Substitutions in a nanobody against a DjlA N-terminal domain protein

The starting design is a 118-residue nanobody (VHH) that sits side-on against its target, using CDR2 and a face of its framework. The target is a co-chaperone DjlA N-terminal domain-containing protein from a Caldilineaceae bacterium. Nothing here was measured: structures and binding effects alike are computational predictions.

Target sequence: MTVHLRTPREAFAAVAWLVCSADKSGSSAEFRFLYEQVQELAIFQGCDRVEFQQLLGTTFSKLFQALPTGELTIPEDQVKSLIAEIRALLSPELQVEAYKMAEALAAVDTVCAVEATILARLRDGLAIDEARLMAL

Starting nanobody: QVQLVESGGGLVQAGGSLRLSCAASGSGFRLSPAGWYRQAPGKQRDFLAVIKREGYAYYADSVKGRFTISRDNAKNTAYLQMNSLKVEDTAVYYCAADFEGLQDRTYWGQGTQVTVSS

Computed backbone of the complex, before any changes:
């Protein structure tokens, strides 16, 4: 799966999409929660809550449109390629921040088995280990 | 046994509107994400829109602004409101959905024909 993500902001939106499309659905509370998690990052300086919501909507629409015909969720065999595209857009520090955002989003509701699988895929694909998490 | 039944297709003049429905039947299972696709003769099946259970909707660029997906969870039904129809919108329209508790499978309707005349 290749979506042609172009910016670190889009990469963060794609990480949120992986978690949101693994569970029932996102809510408006989840979007506000996400904004509060990332608003202090330099890549989001000057991005207000409305612009952040527009970023998520635009990026999510691209991702749904890029899914294989007839799929409403990302197939397992395509998760790795999307994470590789995400990683290519993020500095090592931002890879850790994107993973932390994914963990926080999954924890809003009880983490289900599908969300736990997505977090494991992100941890592997972004090369997140305990030393990197503890360094922040 | 869970089934998806599309309705609301037909013949309409260019500039007109149609509303498609996708009703889920079967004991106890609620629609999770639901989406609409279309396939014109000789073409690949194209994504149009998806709506998540909590009501967030996402659209293909080709229909954004003209089509609106919605859902009524009490009726276990999804809808596609199609406005400003064009001849190139002529296709068979398919509903697709996952169901709560059946997450490893996407179900499809049999399709409904939409024909837009000039």
């Amino acid at each position: 799966m290749t979506v042609h993500l172009r910016t670190p902001r889009e990469a963060f939106a794609a990480v949120a999409w992986l978690v949101c499309s693994a569970d029932k659905s996102g809510s408006s509370a989840e979007f506000r929660f996400l904004y509060e998690q990332v608003q202090e990052l330099a890549i989001f300086q000057g991005c207000d809550r409305v612009e952040f919501q527009q970023l998520l909507g635009t990026t999510f629409s691209k991702l749904f449109q890029a899914l294989p015909t007839g799929e409403l969720t990302i197939p397992e065999d395509q998760v790795k390629s999307l994470i590789a595209e995400i990683r290519a857009l993020l500095s090592p520090e931002l890879q850790v921040e994107a993973y932390k955002m994914a963990e926080a989003l999954a924890a809003v509701d009880t983490v289900c088995a599908v969300e736990a699988t997505i977090l494991a895929r992100l941890r592997d694909g972004l090369a997140i280990d305990e030393a990197r998490l503890m360094a922040l | 046994q869970v089934q998806l039944v599309e309705s609301g297709g037909g013949l309409v003049q260019a500039g007109g509107s149609l509303r498609l429905s996708c009703a889920a039947s079967g004991s106890g299972f609620r629609l999770s994400p639901a989406g609409w696709y279309r396939q014109a003769p000789g073409k690949q099946r194209d994504f149009l829109a998806v709506i998540k259970r909590e009501g967030y909707a996402y659209y293909a660029d080709s229909v954004k602004g003209r089509f609106t997906i919605s859902r009524d969870n009490a009726k276990n039904t999804a809808y596609l409101q199609m406005n400003s129809l064009k001849v190139e919108d002529t296709a068979v329209y398919y509903c697709a959905a996952d169901f709560e508790g059946l997450q490893d499978r996407t179900y499809w309707g049999q399709g409904t024909q939409v024909t837009v005349s000039s």

Numbering is sequential along each chain, without an antibody scheme. The binder's CDR2 lies by the target loop around Ser25, while its Phe47, Val50 and Tyr58 cover the target helix carrying Phe60 and Phe64. Binder Pro33, Tyr37, Arg45 and Trp108 meet a second target loop, Thr69 to Leu72. Every substitution is in the binder, and each mutant is compared with the parent, meaning the best design so far.

The first mutant is Lys52Tyr, in CDR2, where the lysine hydrogen-bonds to the backbone of target Cys20 and rests against Ser25. The substitution is predicted to stabilize the complex greatly, and it becomes the parent. The tyrosine lies against target Cys20 and Gly26, and binder Arg45 and Phe47 gain backbone hydrogen bonds to target Gln65. A rigid ring probably fills this spot better than a flexible chain, and it removes a positive charge near target Lys24.

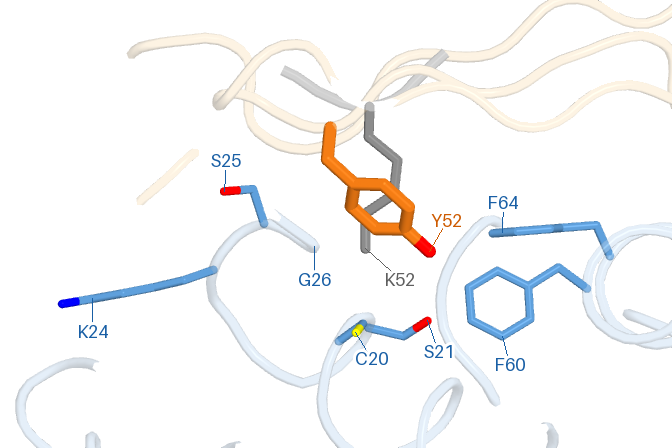
Lys52Tyr near target Cys20, Lys24 and Gly26, with the old side chain gray, the new one orange and target residues blue. Throughout, dashed lines are the polar contacts of just the one model drawn; the description keeps to bonds found in a majority of the models.

Arg53Ser/Asp98His changes a CDR2 arginine that leans on target Ser25 and a CDR3 aspartate that hydrogen-bonds to target Thr73. In the model, this is a large regression from the parent. Ser53 only grazes the target's Lys24 and Ser25, while His98 touches target Leu72 in place of the Thr73 bond. Both positions give something up, so this mutant alone cannot assign blame.

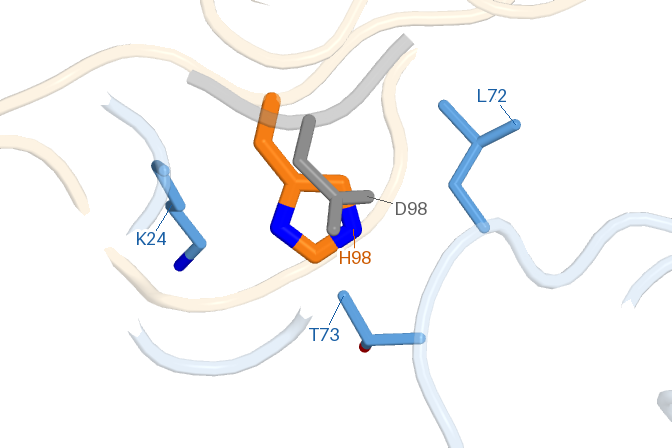
Asp98His, from the double mutant, with target Lys24, Leu72 and Thr73.

Ala34Val alters a CDR1 residue that just brushes target Leu72. Introduce it and you get a steep decline in predicted binding. No reliable pose emerges, so contacts cannot explain the result. One possibility is that a branched side chain crowds the nanobody's own fold.

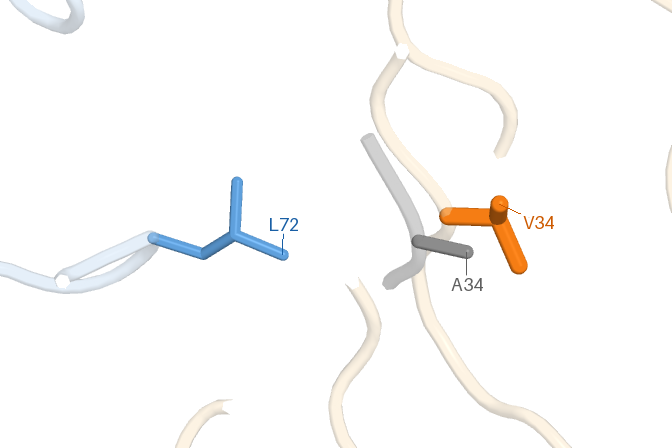
Ala34Val with target Leu72.

Asp98His by itself replaces the aspartate bonded to target Thr73 while keeping binder Arg53. It is predicted to destabilize the complex severely, and the model cannot place the binder with confidence. The histidine is thus enough for a large loss, leaving the effect of Arg53Ser unknown. A small carboxylate probably suits a site between target Thr73 and the positively charged Lys24 better.

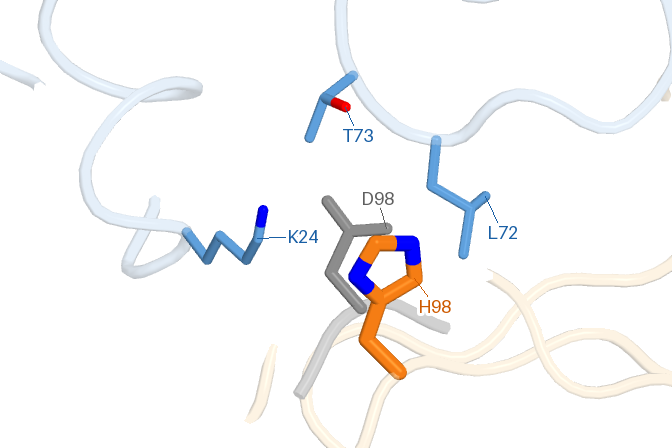
Asp98His with target Lys24, Leu72 and Thr73.

Glu54Gln/Tyr56Ser changes two CDR2 residues that only skim the target's Ser25 to Ser27 stretch in the parent. The pair is a computed improvement, and both substitutions carry forward. Gln54 hydrogen-bonds to the backbone of target Ser25 and contacts Gly26 and Glu30, while Ser56 bonds to the backbone of target Ala29 and Phe31. Losing a negative charge near Glu30 may help, as may shedding a bulky ring, but neither substitution is tested alone.

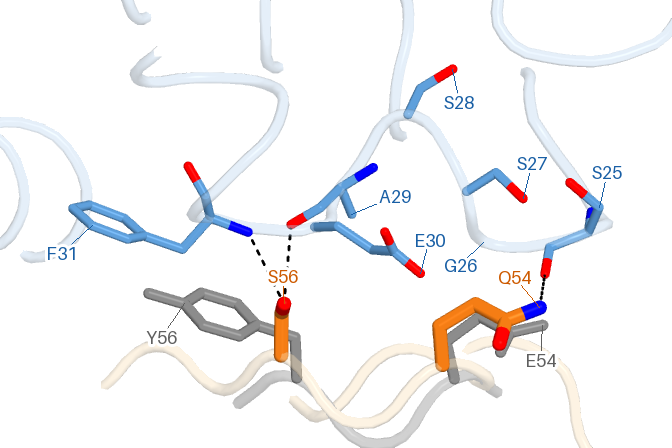
Glu54Gln/Tyr56Ser beside target residues Ser25 to Phe31.

Tyr58Phe removes the hydroxyl from a CDR2 tyrosine that hydrogen-bonds to the backbone of target Ala29 and lies against Leu56 and Phe60. What you get is a decline in predicted binding. The ring keeps those hydrophobic neighbors and adds target Phe31, but the Ala29 bond goes, as does binder Gln54's bond to target Ser25. The hydroxyl seems to help seat CDR2.

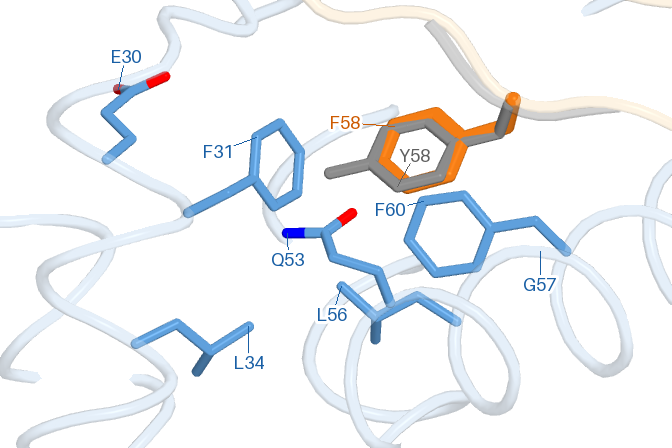
Tyr58Phe with target Phe31, Leu56 and Phe60.

Pro33Val replaces a CDR1 proline resting on target Leu72. The model has it destabilizing the complex. Valine touches target Lys24 as well as Leu72, but binder Ser32 and Arg45 lose their hydrogen bonds to target Lys24 and Gln65, respectively. Valine may give up proline's rigidity without reaching enough new surface to compensate.

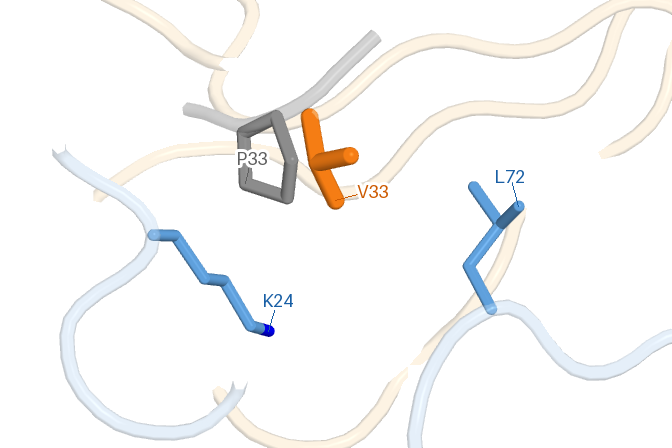
Pro33Val with target Lys24 and Leu72.

Pro33Leu puts a longer side chain in place of the same proline beside target Leu72. This is a predicted improvement on the parent and is kept. Leucine spans target Lys24 and Phe64, and although the binder's Ser32 bond is again lost, its Arg45 bond survives. Reaching Phe64, which neither proline nor valine does, is the likely advantage.

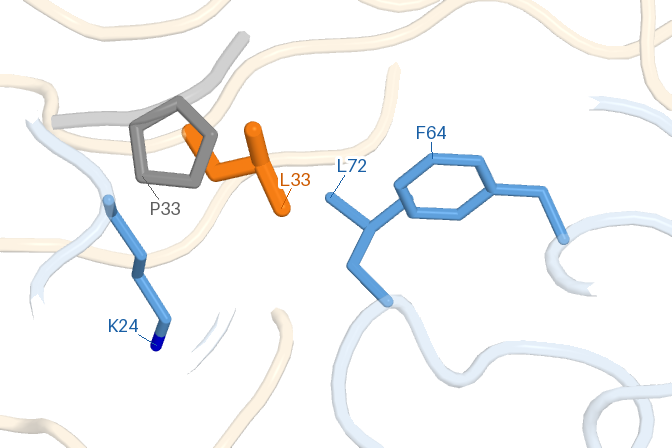
Pro33Leu with target Lys24, Phe64 and Leu72.

Tyr52Lys restores the original lysine, removing a tyrosine that now contacts target Cys20, Lys24 and Gly26 and hydrogen-bonds to Ser21. Make this reversion and predicted binding falls sharply, with no dependable pose. The intervening substitutions apparently do not make the ring dispensable.

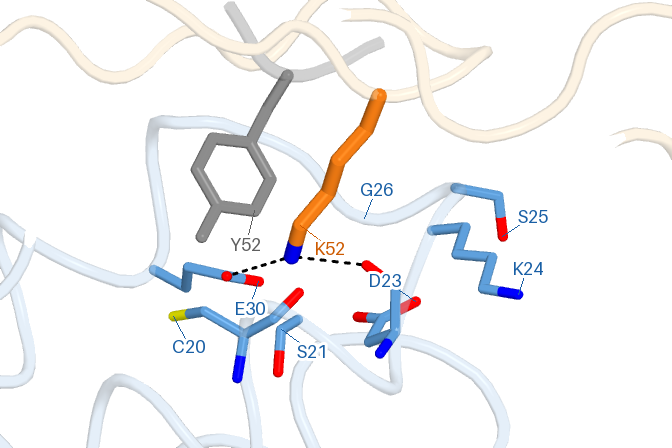
Tyr52Lys with target Cys20, Ser21, Lys24 and Gly26.

Tyr52Asp puts a short acid in place of that ring between target Cys20, Ser21, Lys24 and Gly26. It is predicted to destabilize the complex greatly. Aspartate retains only Gly26, and binder Leu33 loses target Phe64. Since both charges fare badly here, size and shape probably matter more than complementing target Lys24.

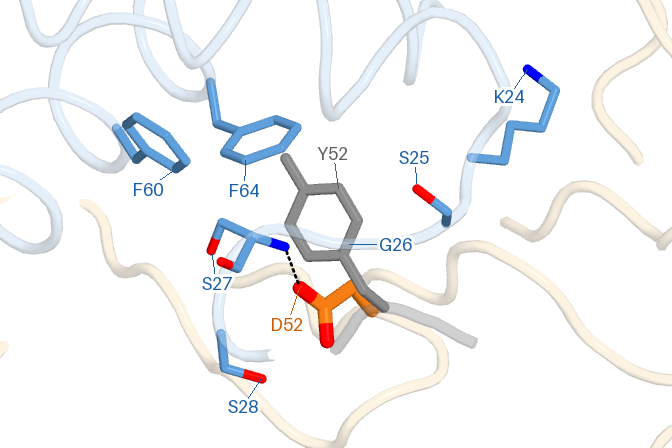
Tyr52Asp with target Lys24, Gly26 and Phe64.

Ser56Glu changes a serine that now sits against target Gly26 and hydrogen-bonds to its backbone. The computed result is essentially no change from the parent, which stays. Glutamate keeps the backbone-to-backbone bond with target Gly26 and extends along Ser27 and Ser28. The main chain may matter more here than the serine hydroxyl.

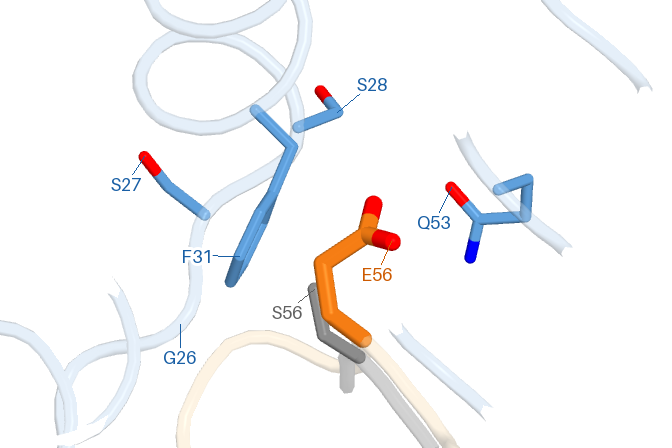
Ser56Glu with target Gly26, Ser27 and Ser28.

Val50Leu/Tyr52Ser enlarges a CDR2 valine touching target Phe64 and shrinks the tyrosine beside target Cys20 and Ser21. Introduce both and expected binding drops heavily, leaving no trustworthy pose. Losing the ring could account for this, so Leu50 cannot be judged separately.

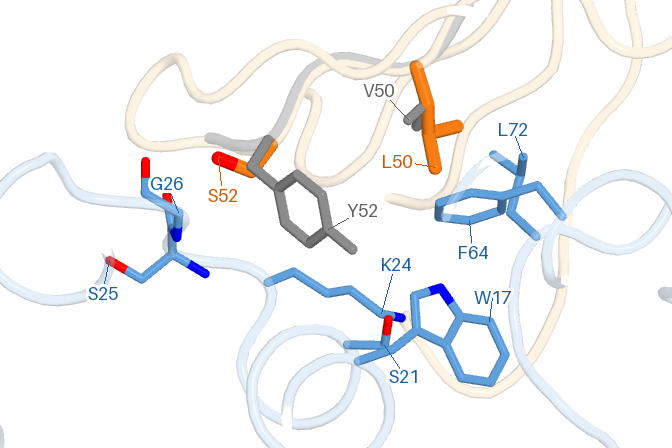
Val50Leu/Tyr52Ser laid onto the parent's pose, with target Ser21, Lys24, Gly26 and Phe64.

Tyr52Val/Ser56Leu puts aliphatic side chains at two positions that contact target Gly26, replacing the tyrosine bonded to target Ser21 and the serine bonded to Gly26. The pair is predicted to destabilize the complex severely, and the binder's placement is uncertain. Valine is probably too short to stand in for tyrosine, though the leucine may contribute.

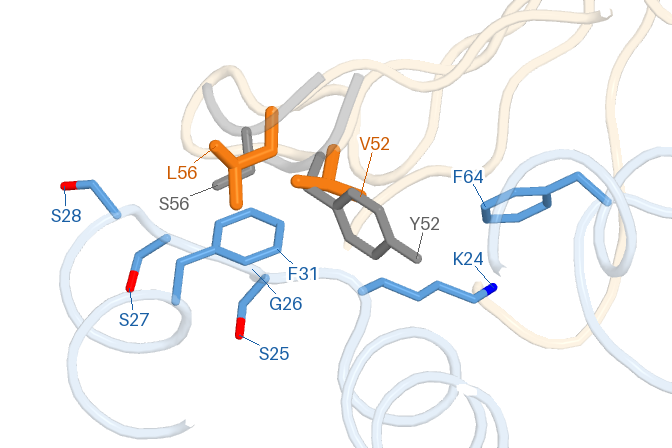
Tyr52Val/Ser56Leu with target Lys24, Gly26 and Phe31.

Ser56Pro/Tyr58Arg replaces the serine bonded to target Gly26 and the tyrosine now lying over target Leu56, Gly57 and Phe60. The model shows a large regression from the parent. Pro56 touches target Gly26, Ser27 and Phe31 but loses the hydrogen bonding, while Arg58 bonds to target Gln53 and stays against Leu56 and Phe60. Proline has no backbone NH to donate, and arginine brings charge to a hydrophobic patch; either could be responsible.

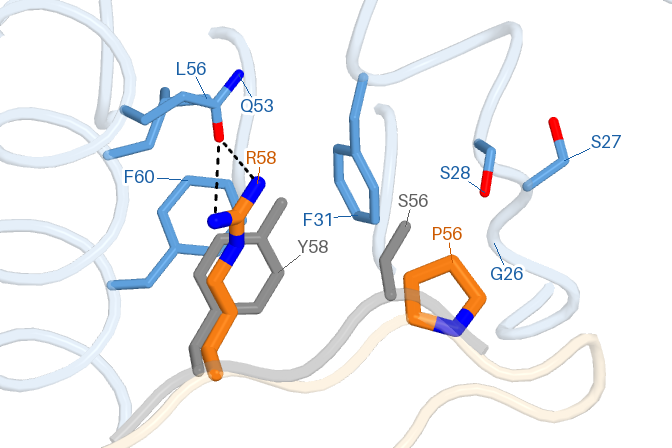
Ser56Pro/Tyr58Arg with target Gly26, Phe31, Gln53, Leu56 and Phe60.

Tyr52Asn offers a small neutral amide in place of the ring that contacts target Cys20, Ser21, Lys24 and Gly26. What you get is a large decline in predicted binding. Asparagine scarcely reaches target Lys24 and Gly26, and binder Arg45 and Phe47 lose their backbone bonds to target Gln65. Those bonds first appeared with Tyr52, suggesting that the ring helps position the framework too.

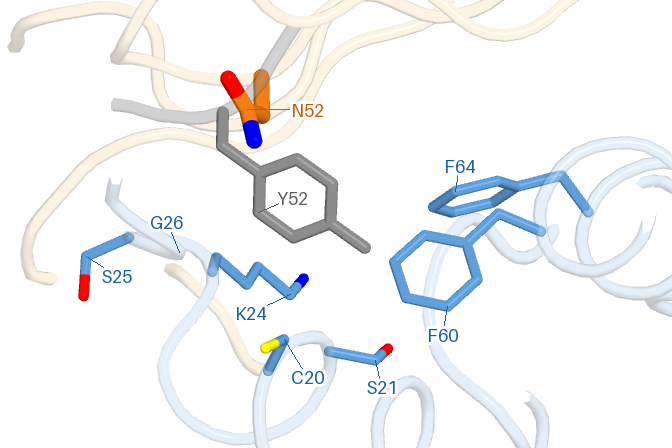
Tyr52Asn with target Cys20, Ser21, Lys24 and Gly26.

The best design overall is Pro33Leu/Lys52Tyr/Glu54Gln/Tyr56Ser. It is predicted to bind far better than the start, and its interface is modelled with confidence.

Final nanobody: QVQLVESGGGLVQAGGSLRLSCAASGSGFRLSLAGWYRQAPGKQRDFLAVIYRQGSAYYADSVKGRFTISRDNAKNTAYLQMNSLKVEDTAVYYCAADFEGLQDRTYWGQGTQVTVSS

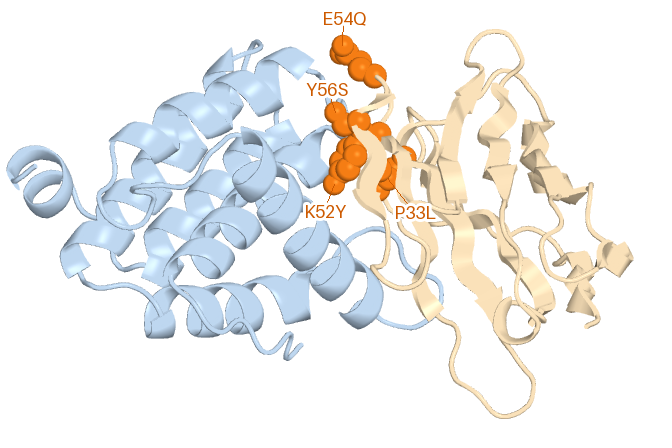
The whole final complex, with the target pale blue, the binder pale orange and side chains that differ from the start as orange spheres.

For this target, the predictions most clearly favor tyrosine at binder position 52, filling the space by target Cys20, Lys24 and Gly26 and bonding to Ser21. They favor leucine at 33, long enough to reach target Phe64, tyrosine at 58 over target Leu56 and Phe60, and aspartate at 98, which in the final model bonds to target Thr73 and forms a salt bridge with Lys24. Binder Arg53, Gln54 and Ser56 grip the target's Lys24 to Gly26 loop backbone to backbone, with glutamate also tolerated at 56. Binder Tyr37, Arg45, Phe47, Thr106 and Trp108 hold the target's Phe64 and Gln65 region and the loop through Leu72, but were never varied.

The predictions argue against small or charged residues at binder position 52, valine at 33 or 34, histidine at 98 and phenylalanine at 58. Proline at 56 and arginine at 58 are disfavored together, though their separate effects remain unknown.